Substitutions in a nanobody against a STAS/SEC14 domain protein

The target was a STAS/SEC14 domain-containing protein from a Caldilineaceae bacterium.

Target sequence: MIYKMHQSKDDIIGFHVSGKLTDADYKDVLIPELEKAIAQWGKISAFVQLEDFQGFDAQALWDDFAVAAKYHNALVRLAVVGDRAWEERATNLLKHFTRTEVKFFEPARAHRGWIWLREKEGEQEP

Starting nanobody, numbered sequentially along the chain: EVQLQASGGGLVQPGGSLRLSCAASGITFSNYLMSWYRQAPGKQREVVATIFSNGFAIYQDSVEGRFTISRDMAKNTVYLQMNSLKPEDTAVYFCNALNLADLEPDYWGQGTQVTVSS

The predicted pose of the binder on its target:
């Protein structure tokens, strides 16, 4: 189950993810929201909150990782909130998105994820 | 079980080309994220190129435009075509398979050495 979070604003899109993700979750929620945001802003940042996350439906995995990978250049920052057990597994996947800066936050510190995403990397070189 | 064998490394001059191969057994590519990593002396292993189940590929910035990852489903083999090689590309190259259903620890092949020097 996935839904867009109310805290989403401008070029920062939040998703709440719980249980096992299905093909419908990706097709009906994740992909349309990503495409809309990228069409409007070009580059975006994302906040993903994992709650009682139980992994992926195998079918959904194929379709949606391939589509998400298509947008790997458009995702500048990703904040992931979840248990430490999922941090290592998520890292195995997310390190392949080499153009995205990724940070992990414990559930108790979820607000720091939103703060980090709102900090613009406005400076180029030292 | 799952076995990955990387080959095709060697010594090449700057500007040259090499093609690495990773033959896989015990898996089908449809369930795995296939990738190439490299590890230079004294550095940590890093992702170089990744191919998704639908054929879409992602590259590290430093190699994009020079390296191409591809696969042959009939031979169960993943390739890395490396063109315009630079001394900075000198490393041991490894192929990797990540099970996308559970994101468990990766399967690794033995490395193949690539040396770029004049």
């Amino acid at each position: 189950m996935i839904y867009k979070m109310h805290q989403s604003k401008d070029d920062i899109i939040g998703f709440h993810v719980s249980g096992k993700l299905t093909d419908a979750d990706y097709k009906d929620v994740l992909i349309p929201e990503l495409e809309k945001a990228i069409a409007q802003w070009g580059k975006i940042s994302a906040f993903v909150q994992l709650e009682d996350f139980q992994g992926f439906d195998a079918q959904a995995l194929w379709d949606d990782f391939a589509v998400a990978a298509k947008y790997h250049n458009a995702l500048v920052r990703l904040a992931v909130v979840g248990d430490r057990a999922w941090e290592e597994r998520a890292t195995n996947l997310l390190k392949h998105f080499t153009r995205t800066e990724v940070k992990f936050f414990e559930p108790a510190r979820a607000h720091r994820g939103w703060i980090w995403l709102r900090e613009k990397e406005g400076e180029q070189e030292p | 079980e799952v076995q990955l064998q990387a080959s095709g490394g060697g010594l090449v001059q700057p500007g040259g080309s090499l093609r690495l191969s990773c033959a896989a057994s015990g898996i089908t590519f449809s369930n795995y994220l296939m990738s190439w990593y490299r590890q230079a002396p004294g550095k940590q292993r890093e992702v170089v190129a990744t191919i998704f189940s639908n054929g879409f590929a992602i590259y590290q910035d430093s190699v994009e435009g020079r390296f191409t990852i591809s696969r042959d489903m009939a031979k169960n083999t993943v390739y890395l075509q490396m063109n315009s090689l630079k001394p900075e590309d000198t490393a041991v190259y490894f192929c990797n398979a990540l099970n996308l259903a559970d994101l468990e620890p990766d399967y690794w092949g033995q490395g193949t050495q690539v040396t770029v020097s004049s």

Every structure and binding outcome here came from prediction, and nothing was measured.

Think of S30R/S53P as a predicted upgrade to binding over the starting design. The binder's S30 in CDR1 and S53 in CDR2 had only grazed the target's W62, and neither replacement made a steady contact in this model, so contacts did not explain the gain. Proline restricts the backbone and may have steadied CDR2, but the two effects could not be separated. Both substitutions were carried forward.

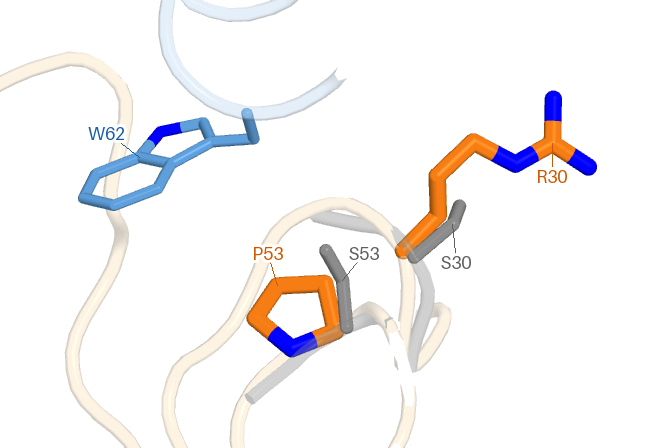
S30R/S53P near the target's W62, with old side chains in gray, new ones in orange and target residues in blue. The close-ups each come from a single predicted structure, whose polar contacts are dashed; the description keeps to bonds found in a majority of the models.

Had L98D been adopted, the target would have been held far more weakly, by prediction, than by the best design so far. The binder's L98 in CDR3 had rested against the target's N92 and L93. With aspartate there, the complex could not be modelled reliably. Burying a charge against a leucine is costly, which suggested that this site needed a nonpolar side chain. L98 stayed.

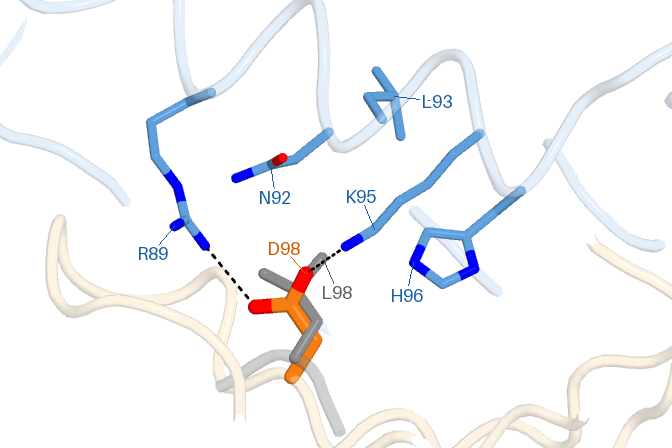
L98D with the target's R89, N92, L93, K95 and H96.

Bearing L100W/D102Q, the binder was predicted to bind much less strongly. In CDR3, L100 had lain against the target's W62, while D102 had only brushed the target's R89. The variant had no dependable placement on the target. Tryptophan added bulk and glutamine removed a negative charge near an arginine, so either could have contributed. Neither was kept.

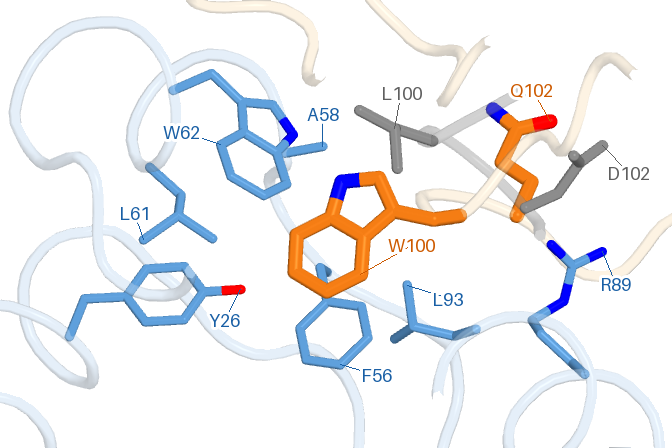
L100W/D102Q among target residues including L61, W62, R89 and L93.

The predicted affinity with F56V was about that of the best design so far. The binder's F56 in CDR2 had covered the target's A69, K70 and H72, whereas valine reached only A69. The ring's extra contacts apparently added little, and a smaller hydrophobic group sufficed. With no gain, F56 was retained.

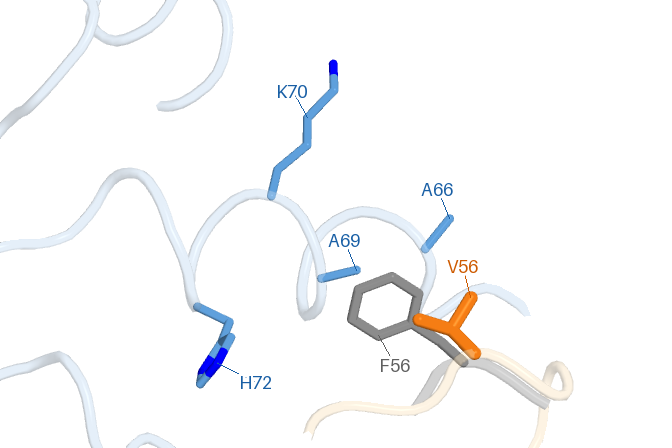
The binder's F56V beside the target's A66, A69, K70 and H72.

With L33T/N54M applied, binding was presumably much reduced. The binder's L33 in CDR1 had pressed on the target's H96, and N54 in CDR2 on the target's A66. No trustworthy complex emerged afterwards. Threonine offered less nonpolar surface to the histidine ring, while methionine replaced a compact polar amide with a longer, greasy chain. The cost could not be assigned to either, and both were dropped.

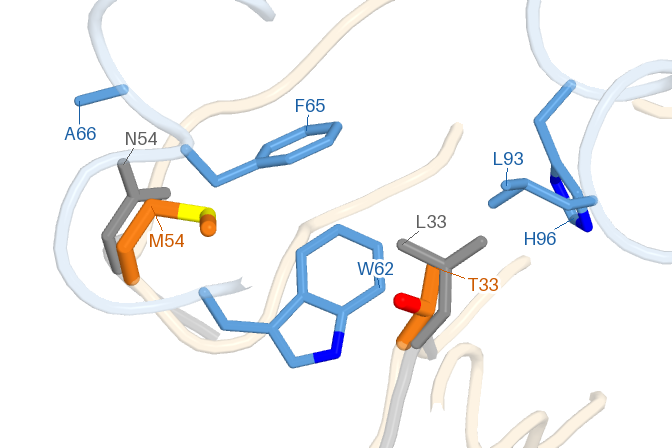
L33T/N54M laid onto the earlier design's pose, with target residues including A66 and H96.

In the presence of S35N/L103F, modelled binding appeared greatly diminished. The binder's S35 had sat at the fringe of the target's H96. L103 in CDR3 had been more deeply involved, nestling against the target's F56, R89 and L93 while a backbone hydrogen bond linked it to N92. The variant's position on the target was uncertain. Both replacements were larger, so crowding was plausible at either site, and the pair was set aside.

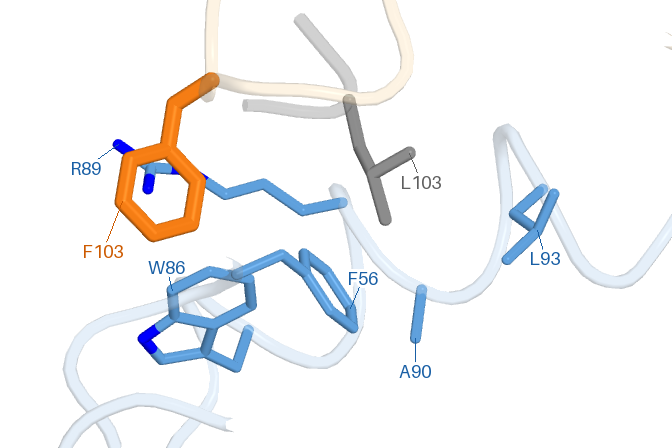
L103F laid onto the earlier design's pose, with the target's F56, W86, R89, A90 and L93.

F52M/L98Y amounted to a large predicted downgrade to binding. The binder's F52 in CDR2 had met the target's F65 and F97 in an aromatic cluster, and L98 had contacted the target's N92 and L93. No convincing arrangement was found for the variant. Methionine lacked the flat ring, and tyrosine, although uncharged, was bulkier and more polar than leucine. Either change might have spoiled the fit, and neither was carried forward.

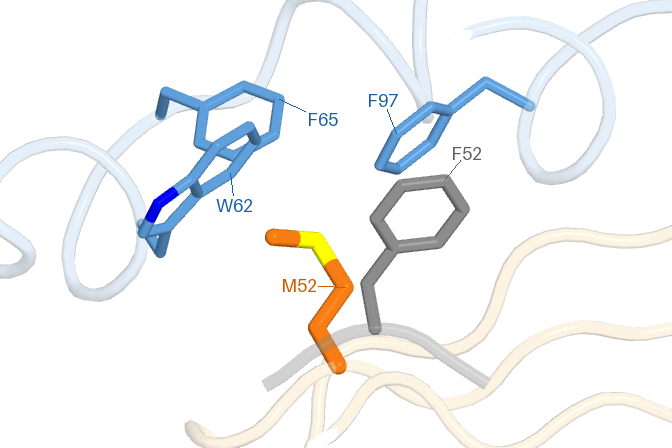
F52M with the target's W62, F65 and F97.

Had L33I/F52S been adopted, the predicted hold on the target would have been far weaker. These substitutions altered the binder's contacts with the target's H96 and with its F65 and F97, respectively, and the model no longer settled on a binding position. Serine removed nearly all the hydrophobic surface at position 52, making it the more obvious suspect. Isoleucine branches closer to the backbone than leucine, however, and could also have fitted poorly. Both were discarded.

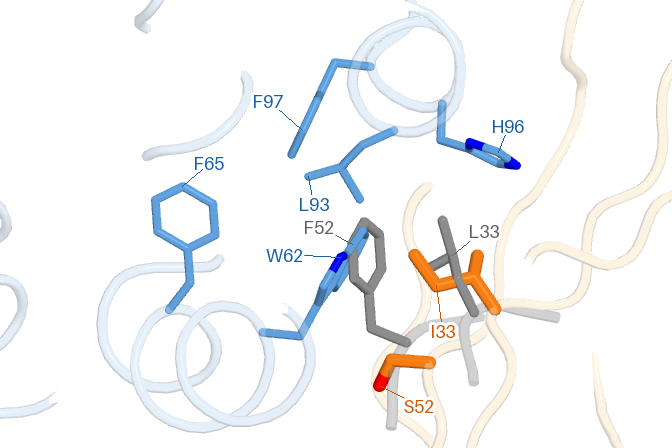
L33I/F52S with the target's W62, F65, L93, H96 and F97.

Bearing I58Y/D102Q, the binder was expected to bind far less strongly. Its I58 in CDR2 had lain against the target's H72 and F97, and D102 near the target's R89. The new contacts could not be predicted with confidence. Tyrosine may have been too large for that spot, but D102Q had now featured in two steep losses, so the missing charge might also have mattered. The best design so far stood.

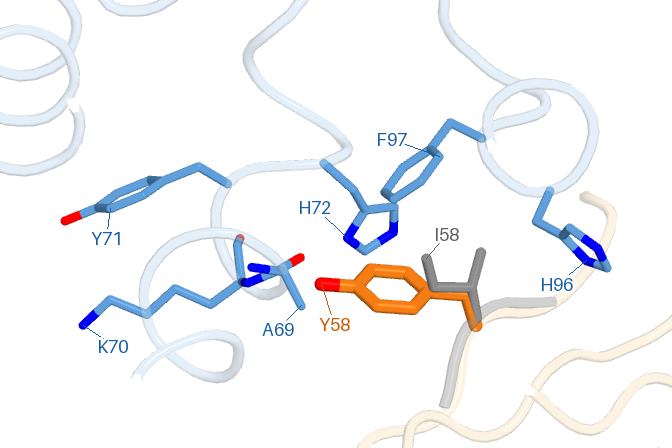
I58Y laid onto the earlier design's pose, with target residues including A69, H72 and F97.

Predicted affinity with L33S/L100H was sharply diminished versus the best design so far. The two binder leucines had covered the target's H96 and W62, respectively, and without them no reliable complex formed in the model. Both replacements were more polar and probably less suited to covering those rings. All three substitutions at position 33 had accompanied large losses, though always alongside another change. The leucines stayed.

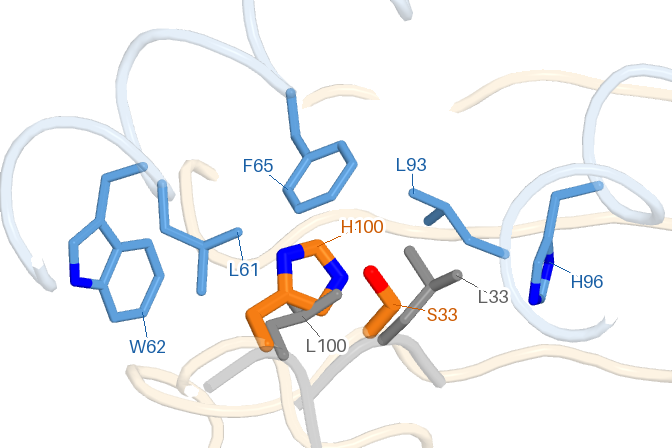
L33S/L100H with the target's L61, W62, F65, L93 and H96.

With L98Y/L103F applied, binding was presumably far weaker. The original binder leucines had both touched the target's L93, with L103 also reaching the target's F56 and R89. The variant could not be placed with any assurance. Each substitution had already appeared in a large loss, which was consistent with this patch preferring leucines to aromatic rings, though neither was tested alone. Both were left behind.

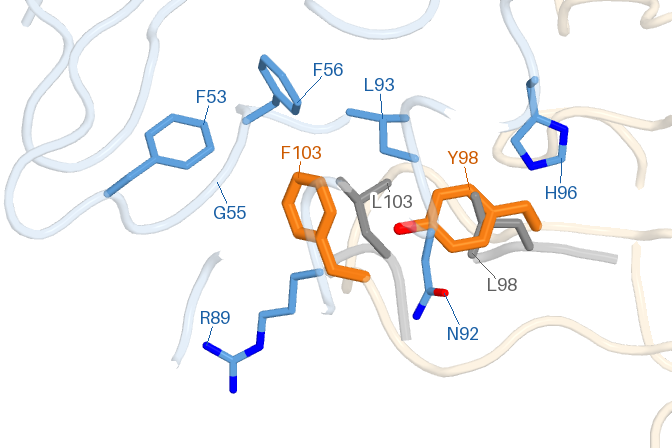
L98Y/L103F among target residues including F56, R89, N92 and L93.

In the presence of F56V/L100W, predicted binding appeared diminished, though less severely. The binder's V56 only skimmed the target's A69. W100 lay against the target's L61, F65 and L93, in place of the leucine's contact with W62. Elsewhere, the binder's L98 lost the target's L93, while I58 gained contact with the target's H96 and D61 with its R99. Because F56V alone had been neutral, tryptophan was the likelier cause, perhaps by disturbing the neighbouring fit. Touching more residues had not helped, and the pair was dropped.

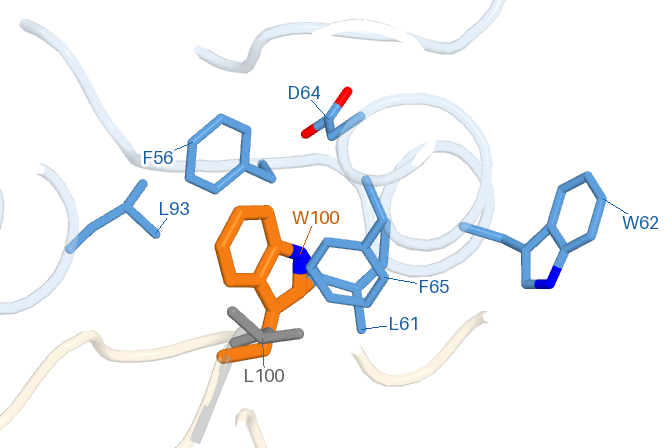
L100W with the target's F56, L61, W62, D64, F65 and L93.

I58L/E104S counted as a predicted upgrade to binding. The binder's L58 kept isoleucine's contacts with the target's H72 and F97. In CDR3, E104 had packed against the target's R89 and formed a salt bridge with it, whereas serine only lightly touched R89 and N92. The binder's F56 also lost contact with the target's H72. These changes did not explain the gain, and neither substitution could be credited alone, but the salt bridge was evidently dispensable in this combination. Both joined the best design so far.

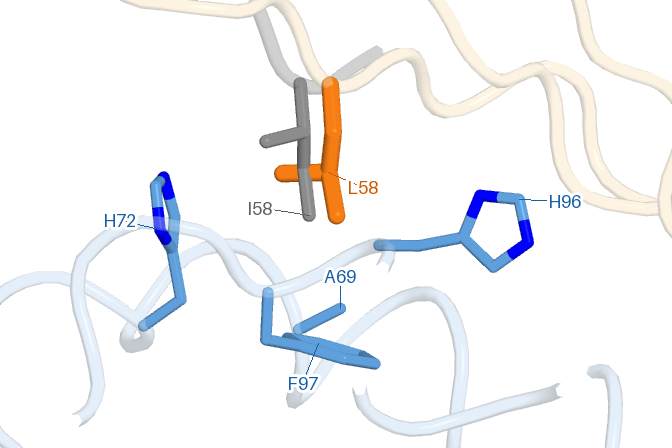
I58L with the target's A69, H72, H96 and F97.

Once D106E was adopted, the target was predicted to be held more tightly. In the preceding best design, the binder's D106 in CDR3 had scarcely reached the target's N92 and K95. Glutamate rested against N92 and formed a salt bridge with K95, and the binder's F52 gained contact with the target's W62. The extra methylene probably brought the same negative charge within better reach of the lysine. The substitution was carried forward.

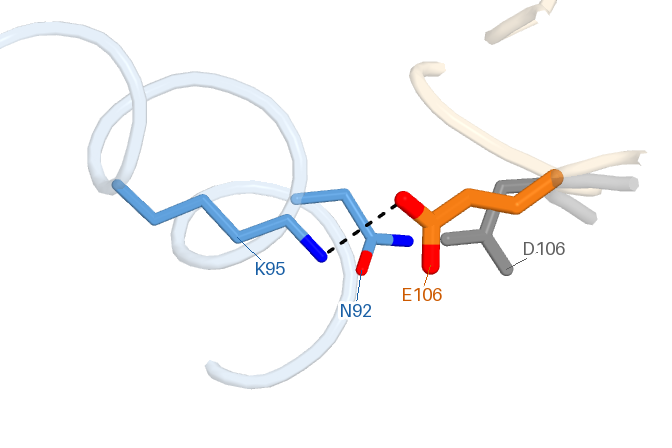
D106E with the target's N92 and K95.

Bearing T50S, the binder was predicted to bind with essentially unchanged strength. At this CDR2 position, both threonine and serine lay against the target's H96 and hydrogen bonded to it, suggesting that the shared hydroxyl mattered more than threonine's methyl group. The binder's N54 lost a hydrogen bond to the backbone of the target's D63 without evident cost. T50 was retained.

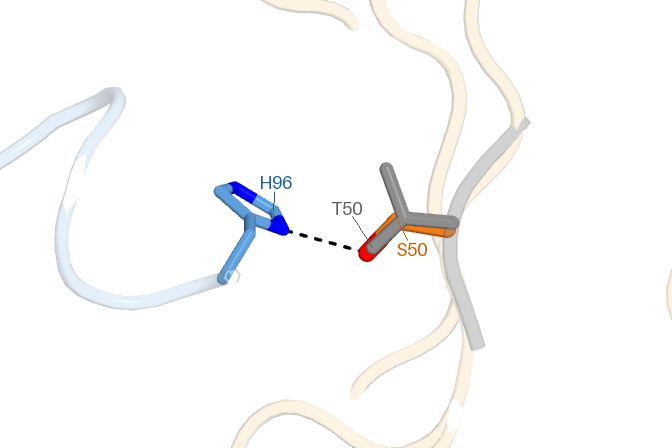
T50S with the target's H96.

The best design overall carried S30R/S53P/I58L/E104S/D106E. It was predicted to bind far better than the starting design, with moderate confidence in the modelled interface.

Final sequence: EVQLQASGGGLVQPGGSLRLSCAASGITFRNYLMSWYRQAPGKQREVVATIFPNGFALYQDSVEGRFTISRDMAKNTVYLQMNSLKPEDTAVYFCNALNLADLSPEYWGQGTQVTVSS

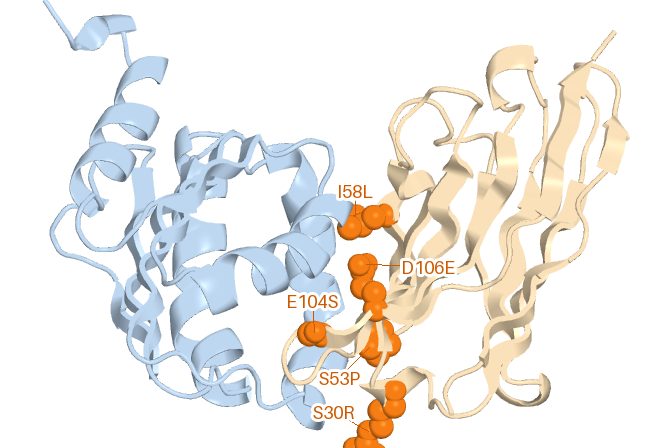
The whole final complex, with the target in pale blue, the binder in pale orange and side chains that differ from the start as orange spheres.

The predictions favored a closely fitted hydrophobic core against this largely helical site. The binder's F52 met the target's W62, F65 and F97, and L58 met its H72 and F97. In CDR3, L98, L100 and L103 covered the target's F56, W62, R89 and N92 and its neighbouring L93. The target's H96 was enclosed by the binder's L33, Y37, V47 and a small hydroxyl side chain at position 50, where threonine and serine served equally. Binder position 56 tolerated either phenylalanine or valine.

Around that core, the models favored acidic side chains able to reach the target's basic residues. In the final design, the binder's E106 paired with the target's K95, D102 with R89, and framework residues D61 and E64 with R99. Only the gain from E106 was shown in isolation, and position 104 did not need to be acidic.

The predictions argued most directly against aspartate at binder position 98. They also disfavored designs that put rings in place of the CDR3 leucines or at position 58, replaced L33 or F52, or removed the charge of D102, although those warnings rested on paired substitutions. On balance, they favored preserving the size and shape of the core side chains and adjusting the reach of charges at its edge.